# Fitting a nanobody to a bacterial WGR domain

How does a binder cover oily side chains on a β-sheet when charged ones sit close by? Burying hydrocarbon is favorable, but taking water from a charge is costly unless a partner replaces it. That is the problem posed by our target, a bacterial WGR domain-containing protein.

Target: MDFEQAPDSFGYIVFDRTDREADARRFYMIAWQSTLLDDGAVVRVFGRKGRWKRIITTPYPSLQAAWPLIRATVKTRLRHQYRIVESG

Starting nanobody: QVQLVESGGGLVRPGGSLRLSCAASGSKSIFIDMGWYRQAPGKQRELVARINIVGWTDYADSVKGRFTISRDNAKNAVYLQMNSLKPEDTAVYYCNAEVVRLNGIDYWGQGTQVTVSS

Here is the predicted structure of the unmutated complex.
């Protein structure tokens, strides 16, 4: 995802990565969760299959303000060989 | 505000099948884990099956091989296919969803009765 400007809306992207090692499967999700107003939060959920997960929620006053984090996160996941398996 | 609505419960003979459905409405929340719990009279509520956003599943030992959980992230829905039903599967089945936004607050449906009897 190489857009420098924030889109009008953003839902979520789910990534996974299957390492060659046994049971070394990882997932990563990044989502924009808006309120009834224009503000919202970037939600990042990641972990390893059957082991653990972590949730990081970072509030932002708008999707536009959150876009640099979202864009950077997507670029980093792709650079680290994660692949997109679902988006919405 | 999240509202979970179950359907698909009912009366079935031993060896029969039922498919439970649960859909979230009134919300654009992102769900991490969705699942099914059940409670028989006089017993504690127990986990039946859970599925995370990427489709990884966990099952109670008592239902492995007979029940299959699945989800549709676009519809915010979770399903439980119950095959080879036994009388001990008789219980109220509750849908559960973990919402990520506010520290993973759980939401519960009102429950749907499953009765397995000859």
């Amino acid at each position: 995802m190489d857009f420098e400007q924030a889109p009008d809306s953003f839902g979520y992207i789910v990534f996974d990565r299957t390492d060659r090692e046994a049971d070394a499967r990882r997932f990563y999700m990044i989502a924009w969760q808006s309120t009834l107003l224009d503000d919202g939060a970037v939600v990042r959920v990641f972990g390893r299959k059957g082991r653990w997960k972590r949730i990081i929620t970072t509030p932002y006053p708008s999707l536009q303000a959150a876009w640099p984090l979202i864009r950077a996160t997507v670029k980093t996941r792709l650079r680290h060989q994660y692949r997109i398996v679902e988006s919405g | 505000q999240v509202q979970l609505v179950e359907s698909g419960g009912g009366l079935v003979r031993p060896g029969g099948s039922l498919r439970l459905s649960c859909a979230a409405s009134g919300s654009k929340s992102i769900f991490i884990d969705m699942g099914w719990y059940r409670q028989a009279p006089g017993k504690q509520r127990e986990l039946v099956a859970r599925i995370n956003i990427v489709g990884w599943t966990d099952y109670a030992d008592s239902v492995k091989g007979r029940f299959t959980i699945s989800r549709d992230n676009a519809k915010n829905a979770v399903y439980l296919q119950m095959n080879s039903l036994k009388p001990e599967d008789t219980a109220v089945y509750y849908c559960n969803a973990e919402v990520v936004r506010l520290n993973g607050i759980d939401y519960w449906g009102q429950g749907t009765q499953v009765t397995v009897s000859s």

All the structures and binding outcomes here come from computer prediction, with nothing measured at the bench. Residues are numbered sequentially along each chain, not by an antibody scheme. Every change is made in the nanobody, and each candidate is built on the current lead, the best design so far. We begin with a nanobody that the modelling cannot place reliably on the target.

## W56F/V100L

Benchmarked against the starting design, W56F/V100L ranks lower for predicted binding. CDR2 gets a smaller aromatic ring and CDR3 a longer aliphatic side chain. Neither design has a trustworthy placement, so contacts cannot tell us why.

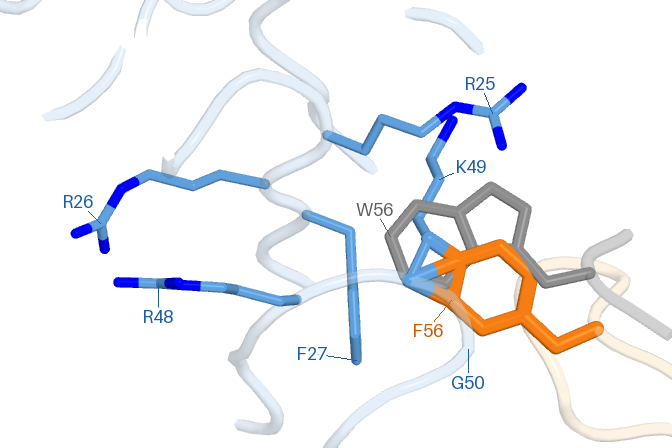
W56F near target R25, F27 and K49, with the old side chain in gray, the new one in orange and target residues in blue. In every panel, a dashed line is a polar contact in that particular model; some don't hold up in repeat predictions, and the text doesn't count them.

## N103D

If the binder is given N103D, it is expected to bind about the same. This CDR3 amide becomes an acid that finds no consistent partner on the target, and we keep the starting design.

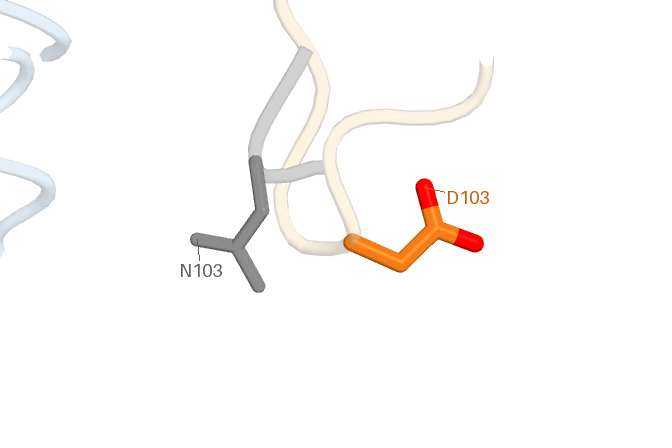
N103D, with the old binder laid onto the new pose and no target residue near enough to draw.

## I32V/I53N

I32V/I53N seems to hurt predicted binding. It shortens a CDR1 side chain and makes a CDR2 one polar. Losing hydrophobic surface could matter, but we have no dependable interface to check.

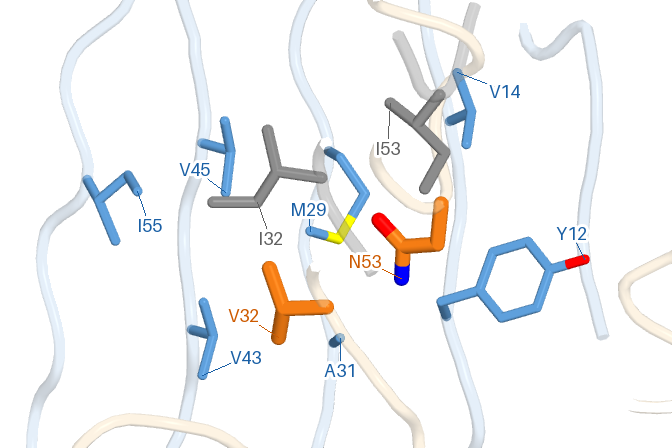
I53N and I32V with target Y12, V14, M29 and V45.

## I32Y

Compared with the current lead, I32Y ranks about equally for predicted binding. An aromatic ring here in CDR1 leaves the placement unresolved.

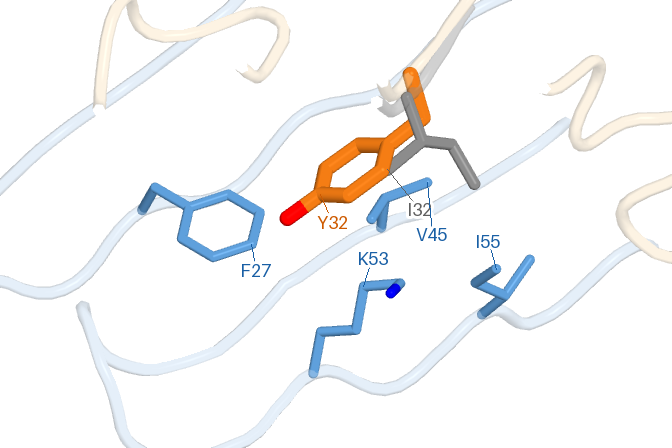
I32Y with target F27, V45, K53 and I55.

## I32E/W56Y

Given I32E/W56Y, the nanobody is predicted to bind worse. CDR1 gains a charge and CDR2 trades indole for phenol. With the docking still uncertain, we cannot blame either one.

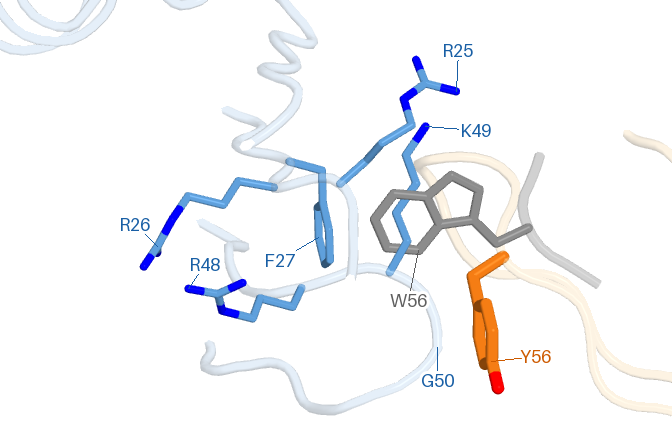
W56Y with target R25, F27 and K49.

## W56K/R101L

W56K/R101L appears to weaken modelled binding. In effect, a positive charge moves from CDR3 to CDR2 and an aromatic ring is lost. Again, there are no reliable contacts to interpret.

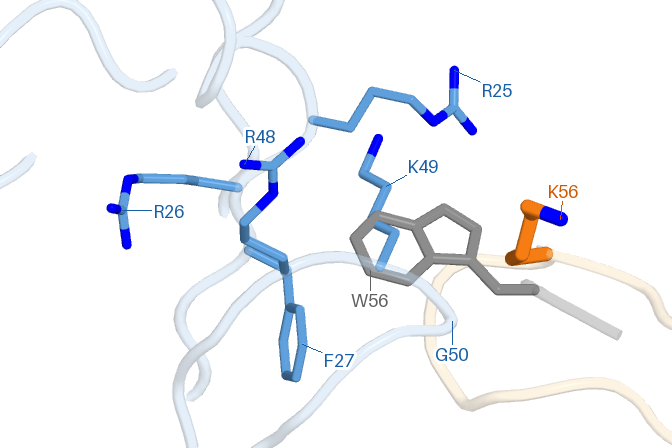
W56K with target R25, R48 and K49.

## S29Y/R101N

Set beside the current lead, S29Y/R101N comes out about level in predicted binding. Adding a ring to CDR1 and removing a charge from CDR3 does not settle the placement, so the starting design stays.

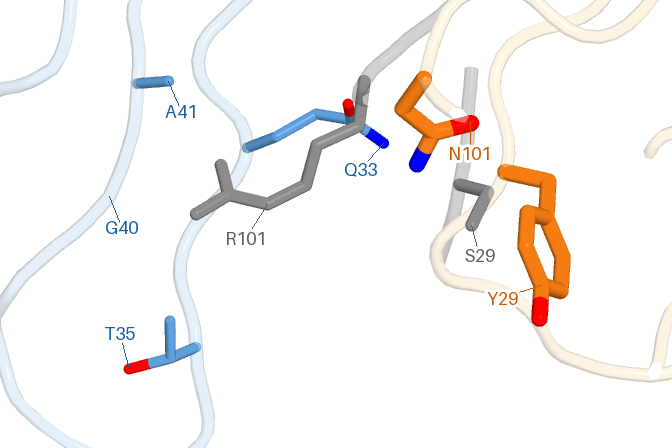
R101N and S29Y with target Q33, T35 and A41.

## S29V/V54A

With S29V/V54A, the binder is expected to bind better, and this becomes the current lead. We now have an interface to read. In CDR2, A54 grazes target V14, F27 and V85, while V29 in CDR1 makes no lasting contact. The smaller alanine may let CDR2 approach this hydrophobic patch, although the pairing prevents us from crediting it alone.

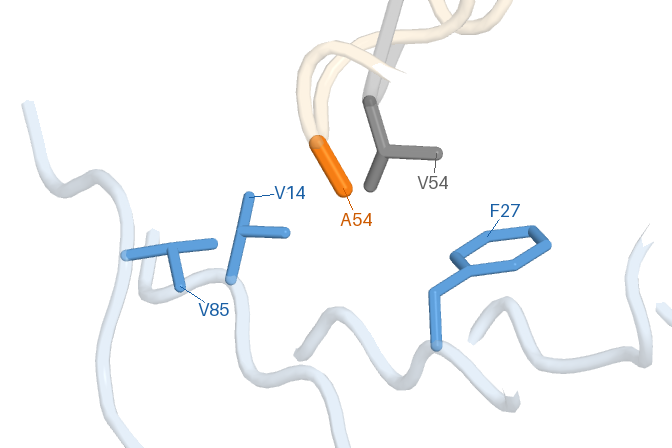
V54A with target V14, F27 and V85.

## K28G/I32L

K28G/I32L seems to help predicted binding, and both CDR1 changes carry forward. The binder's K28 had no regular partner, whereas G28 brushes target Q33. I32 lay against target V45 and K53, and L32 lies against M29 and V45. Elsewhere, the backbone of binder L102 gains a hydrogen bond to target Q33, while W56 leaves target R48. Leucine's different branching may suit the sheet, or glycine may let the loop relax.

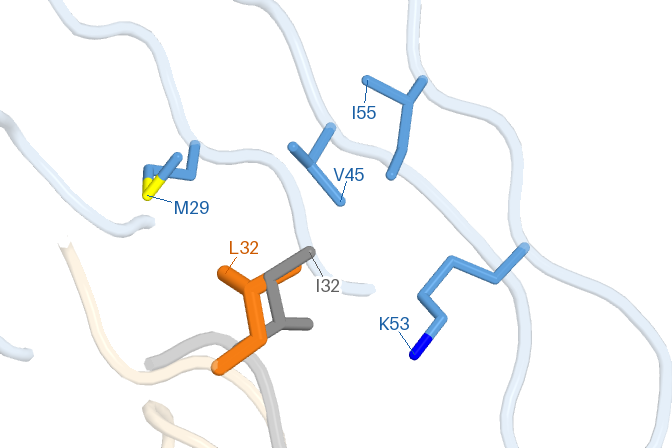
I32L with target M29, V45 and K53.

## A54L/W56L

Benchmarked against the current lead, A54L/W56L ranks far lower for predicted binding, and the placement becomes unreliable. In the lead, A54 just reaches target V14 and V85. W56 hydrogen-bonds to target D16 and rests against it, along with R25, R26, F27 and K49. Leucine offers neither the indole's broad face nor its hydrogen-bond donor, and at position 54 it may simply be too large.

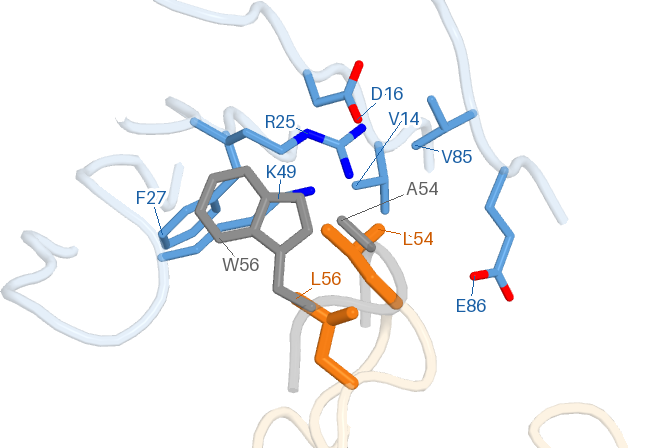
W56L and A54L with target V14, D16, R25, K49 and V85.

## W56Y/N103K

If we introduce W56Y/N103K, the prediction is weaker binding. Y56 keeps target R25 and K49 but gives up D16, R26 and F27. N103 skimmed target T57, and K103 has no stable partner. CDR1 also rearranges: G28 makes a backbone hydrogen bond to target Q33, and I30 moves from target Y12 to A31 and Q33. Tyrosine may be an incomplete substitute for tryptophan, though the lysine could contribute too.

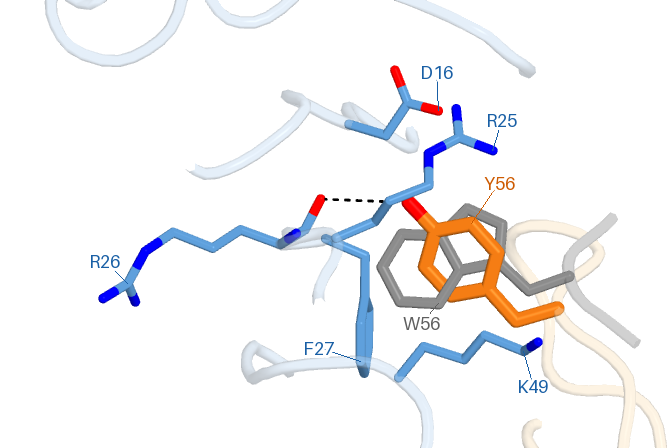
W56Y with target D16, R25, R26, F27 and K49.

## G28T/A54L

G28T/A54L seems to hurt predicted binding badly. The light contacts of G28 with target Q33, and of A54 with target V14 and V85, give way to a complex that cannot be positioned with confidence. Both candidates carrying L54 behave this way, which suggests limited room there, but each has a second change.

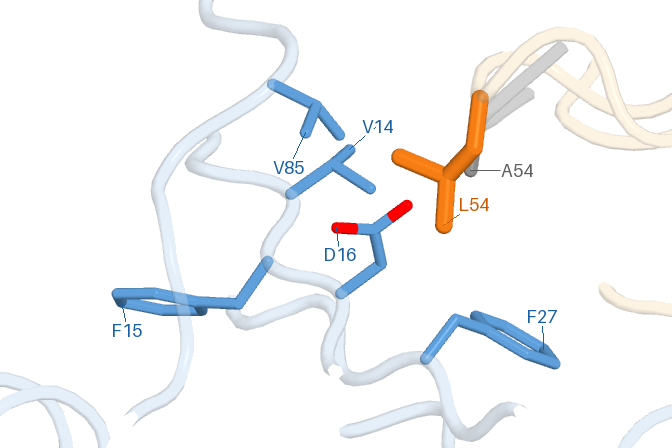
A54L, laid onto the earlier design's pose, with target V14, F27 and V85.

## G104L

Measured against the current lead by prediction, G104L ranks far higher for binding and takes its place. Here we can credit a single change. Glycine in CDR3 only grazed target I55, whereas leucine sits against both I55 and K53. Remember that lysine has a long hydrocarbon stem, so leucine plausibly covers nonpolar surface on both strand residues.

The effect spreads. Binder A54 settles against target V85, E98 against K53, and W56 against G50. W56 lets go of target R26 and F27, and binder N73 stops resting against E86, so those contacts look dispensable.

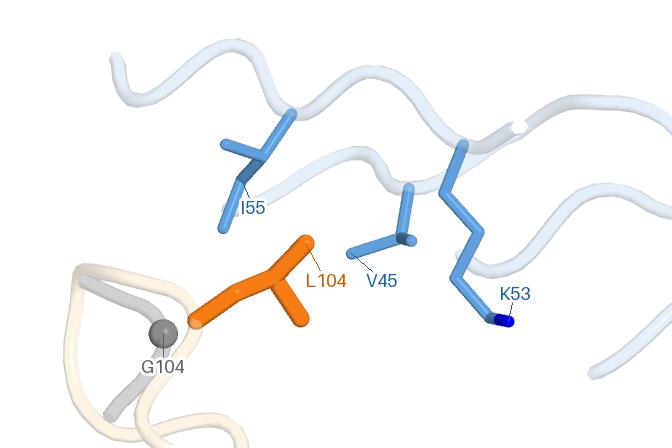
G104L with target V45, K53 and I55.

## G28Y/V100L

Given G28Y/V100L, the nanobody is expected to bind much worse. Y28, like glycine, hardly meets target Q33. V100 nestled against target M29 and V43. L100 keeps V43 and the backbone hydrogen bond to Q33, but its side chain contacts Q33 in place of M29.

Binder A54, W56 and E98 also lose their packing with target V85, G50 and K53, respectively, and W56 returns to R26 and F27. Extra bulk at either position may unseat the binder.

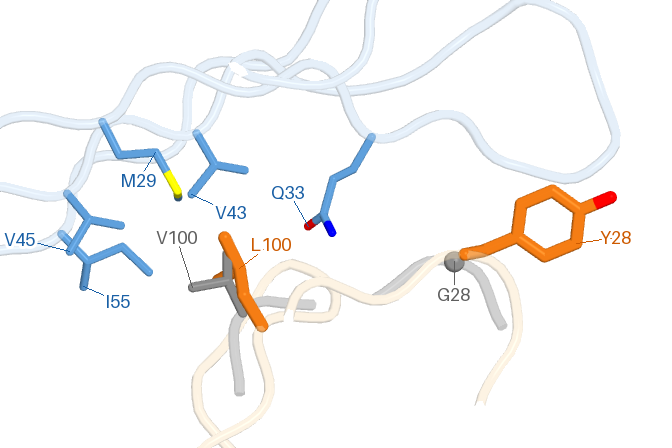
V100L and G28Y with target M29, Q33 and V43.

## I53R/V100I

I53R/V100I appears very damaging to modelled binding. Binder I53 covered target Y12 and V14. R53 instead hydrogen-bonds to Y12 and forms a salt bridge with target E86. I100 keeps target V43 and the backbone bond to Q33 but loses M29, as leucine did. A54, W56 and E98 slip just as in the previous candidate. New polar bonds evidently do not ensure a gain, and the lost hydrophobic fit at either position may outweigh them.

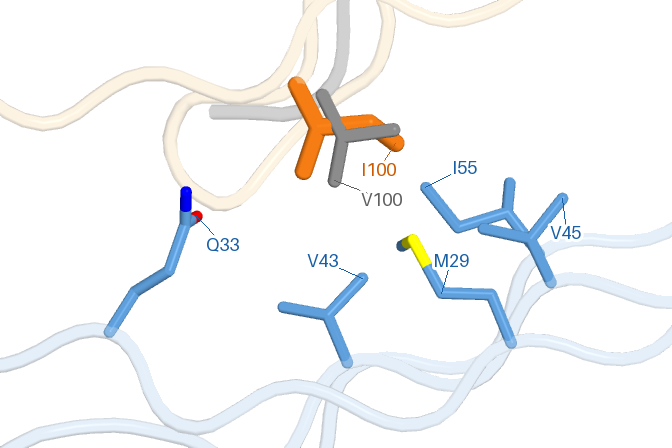
V100I with target M29, Q33 and V43.

## G28K/D33P

Compared with the current lead, G28K/D33P ranks far lower for predicted binding, and no reliable placement survives. G28 lightly touched target Q33, and binder D33 formed a salt bridge with target K53. Proline removes that charge and constrains the CDR1 backbone. Since an earlier lead docked with K28, proline is the likelier cause, though it is not tested alone.

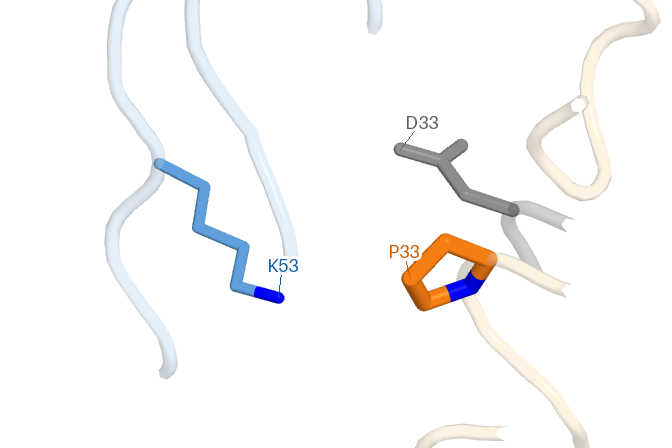
D33P with target K53.

## D33N/L104W

With D33N/L104W, the binder is predicted to bind far worse, so the lead stands. Neutral N33 loses the salt bridge and only skims target K53. W104 still contacts target K53 and I55, but the binder shifts, and A54, W56 and E98 lose their packing with target V85, G50 and K53. The missing charge, the bulkier ring or both could be responsible.

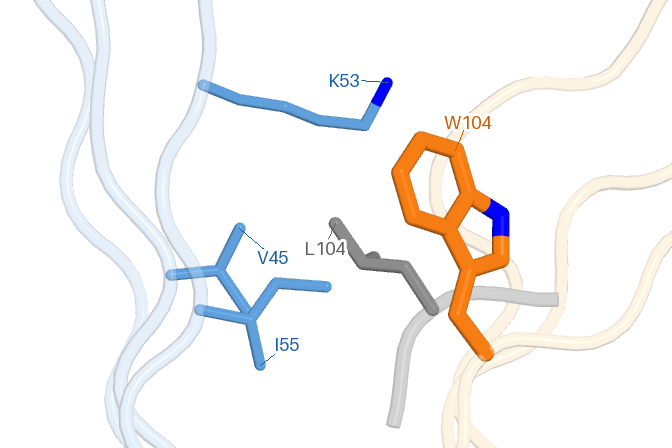
L104W with target V45, K53 and I55.

## What this target wants

The best design carries K28G, S29V, I32L, V54A and G104L. It ranks far above the start for predicted binding, and its interface is modelled with confidence.

Final nanobody: QVQLVESGGGLVRPGGSLRLSCAASGSGVIFLDMGWYRQAPGKQRELVARINIAGWTDYADSVKGRFTISRDNAKNAVYLQMNSLKPEDTAVYYCNAEVVRLNLIDYWGQGTQVTVSS

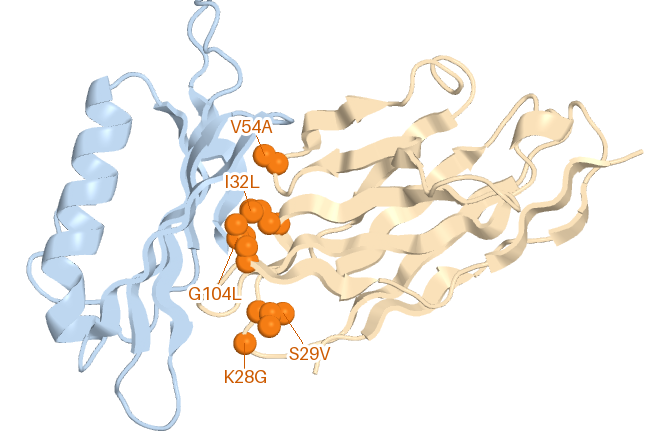
The final complex, with the target in pale blue, the binder in pale orange and side chains that differ from the start as orange spheres.

The predictions favor a binder that meets both sides of target K53's character. L32, E98 and L104 lie along its side chain, while the acids D33 and E98 pair with its charge. The clearest evidence is for leucine at binder position 104, which also covers target I55.

Across the sheet, they favor modest hydrophobic side chains: I30 on target Y12 and M29, I53 on Y12 and V14, a small A54 on V85, and a compact V100 on M29 and V43. The broad ring of W56 meets target loop residues R25, K49 and G50. Hydrogen bonds complete the fit, from the backbone of V100 to target Q33, from that of L102 to Q33 and T57, and from framework N73 to E86.

They disfavor enlarging binder positions 28, 54 and 100, going beyond leucine's size at 104, making 53 polar, replacing W56, or removing the acid at 33. Each of those warnings rests on paired changes, so it is less certain than the case for L104.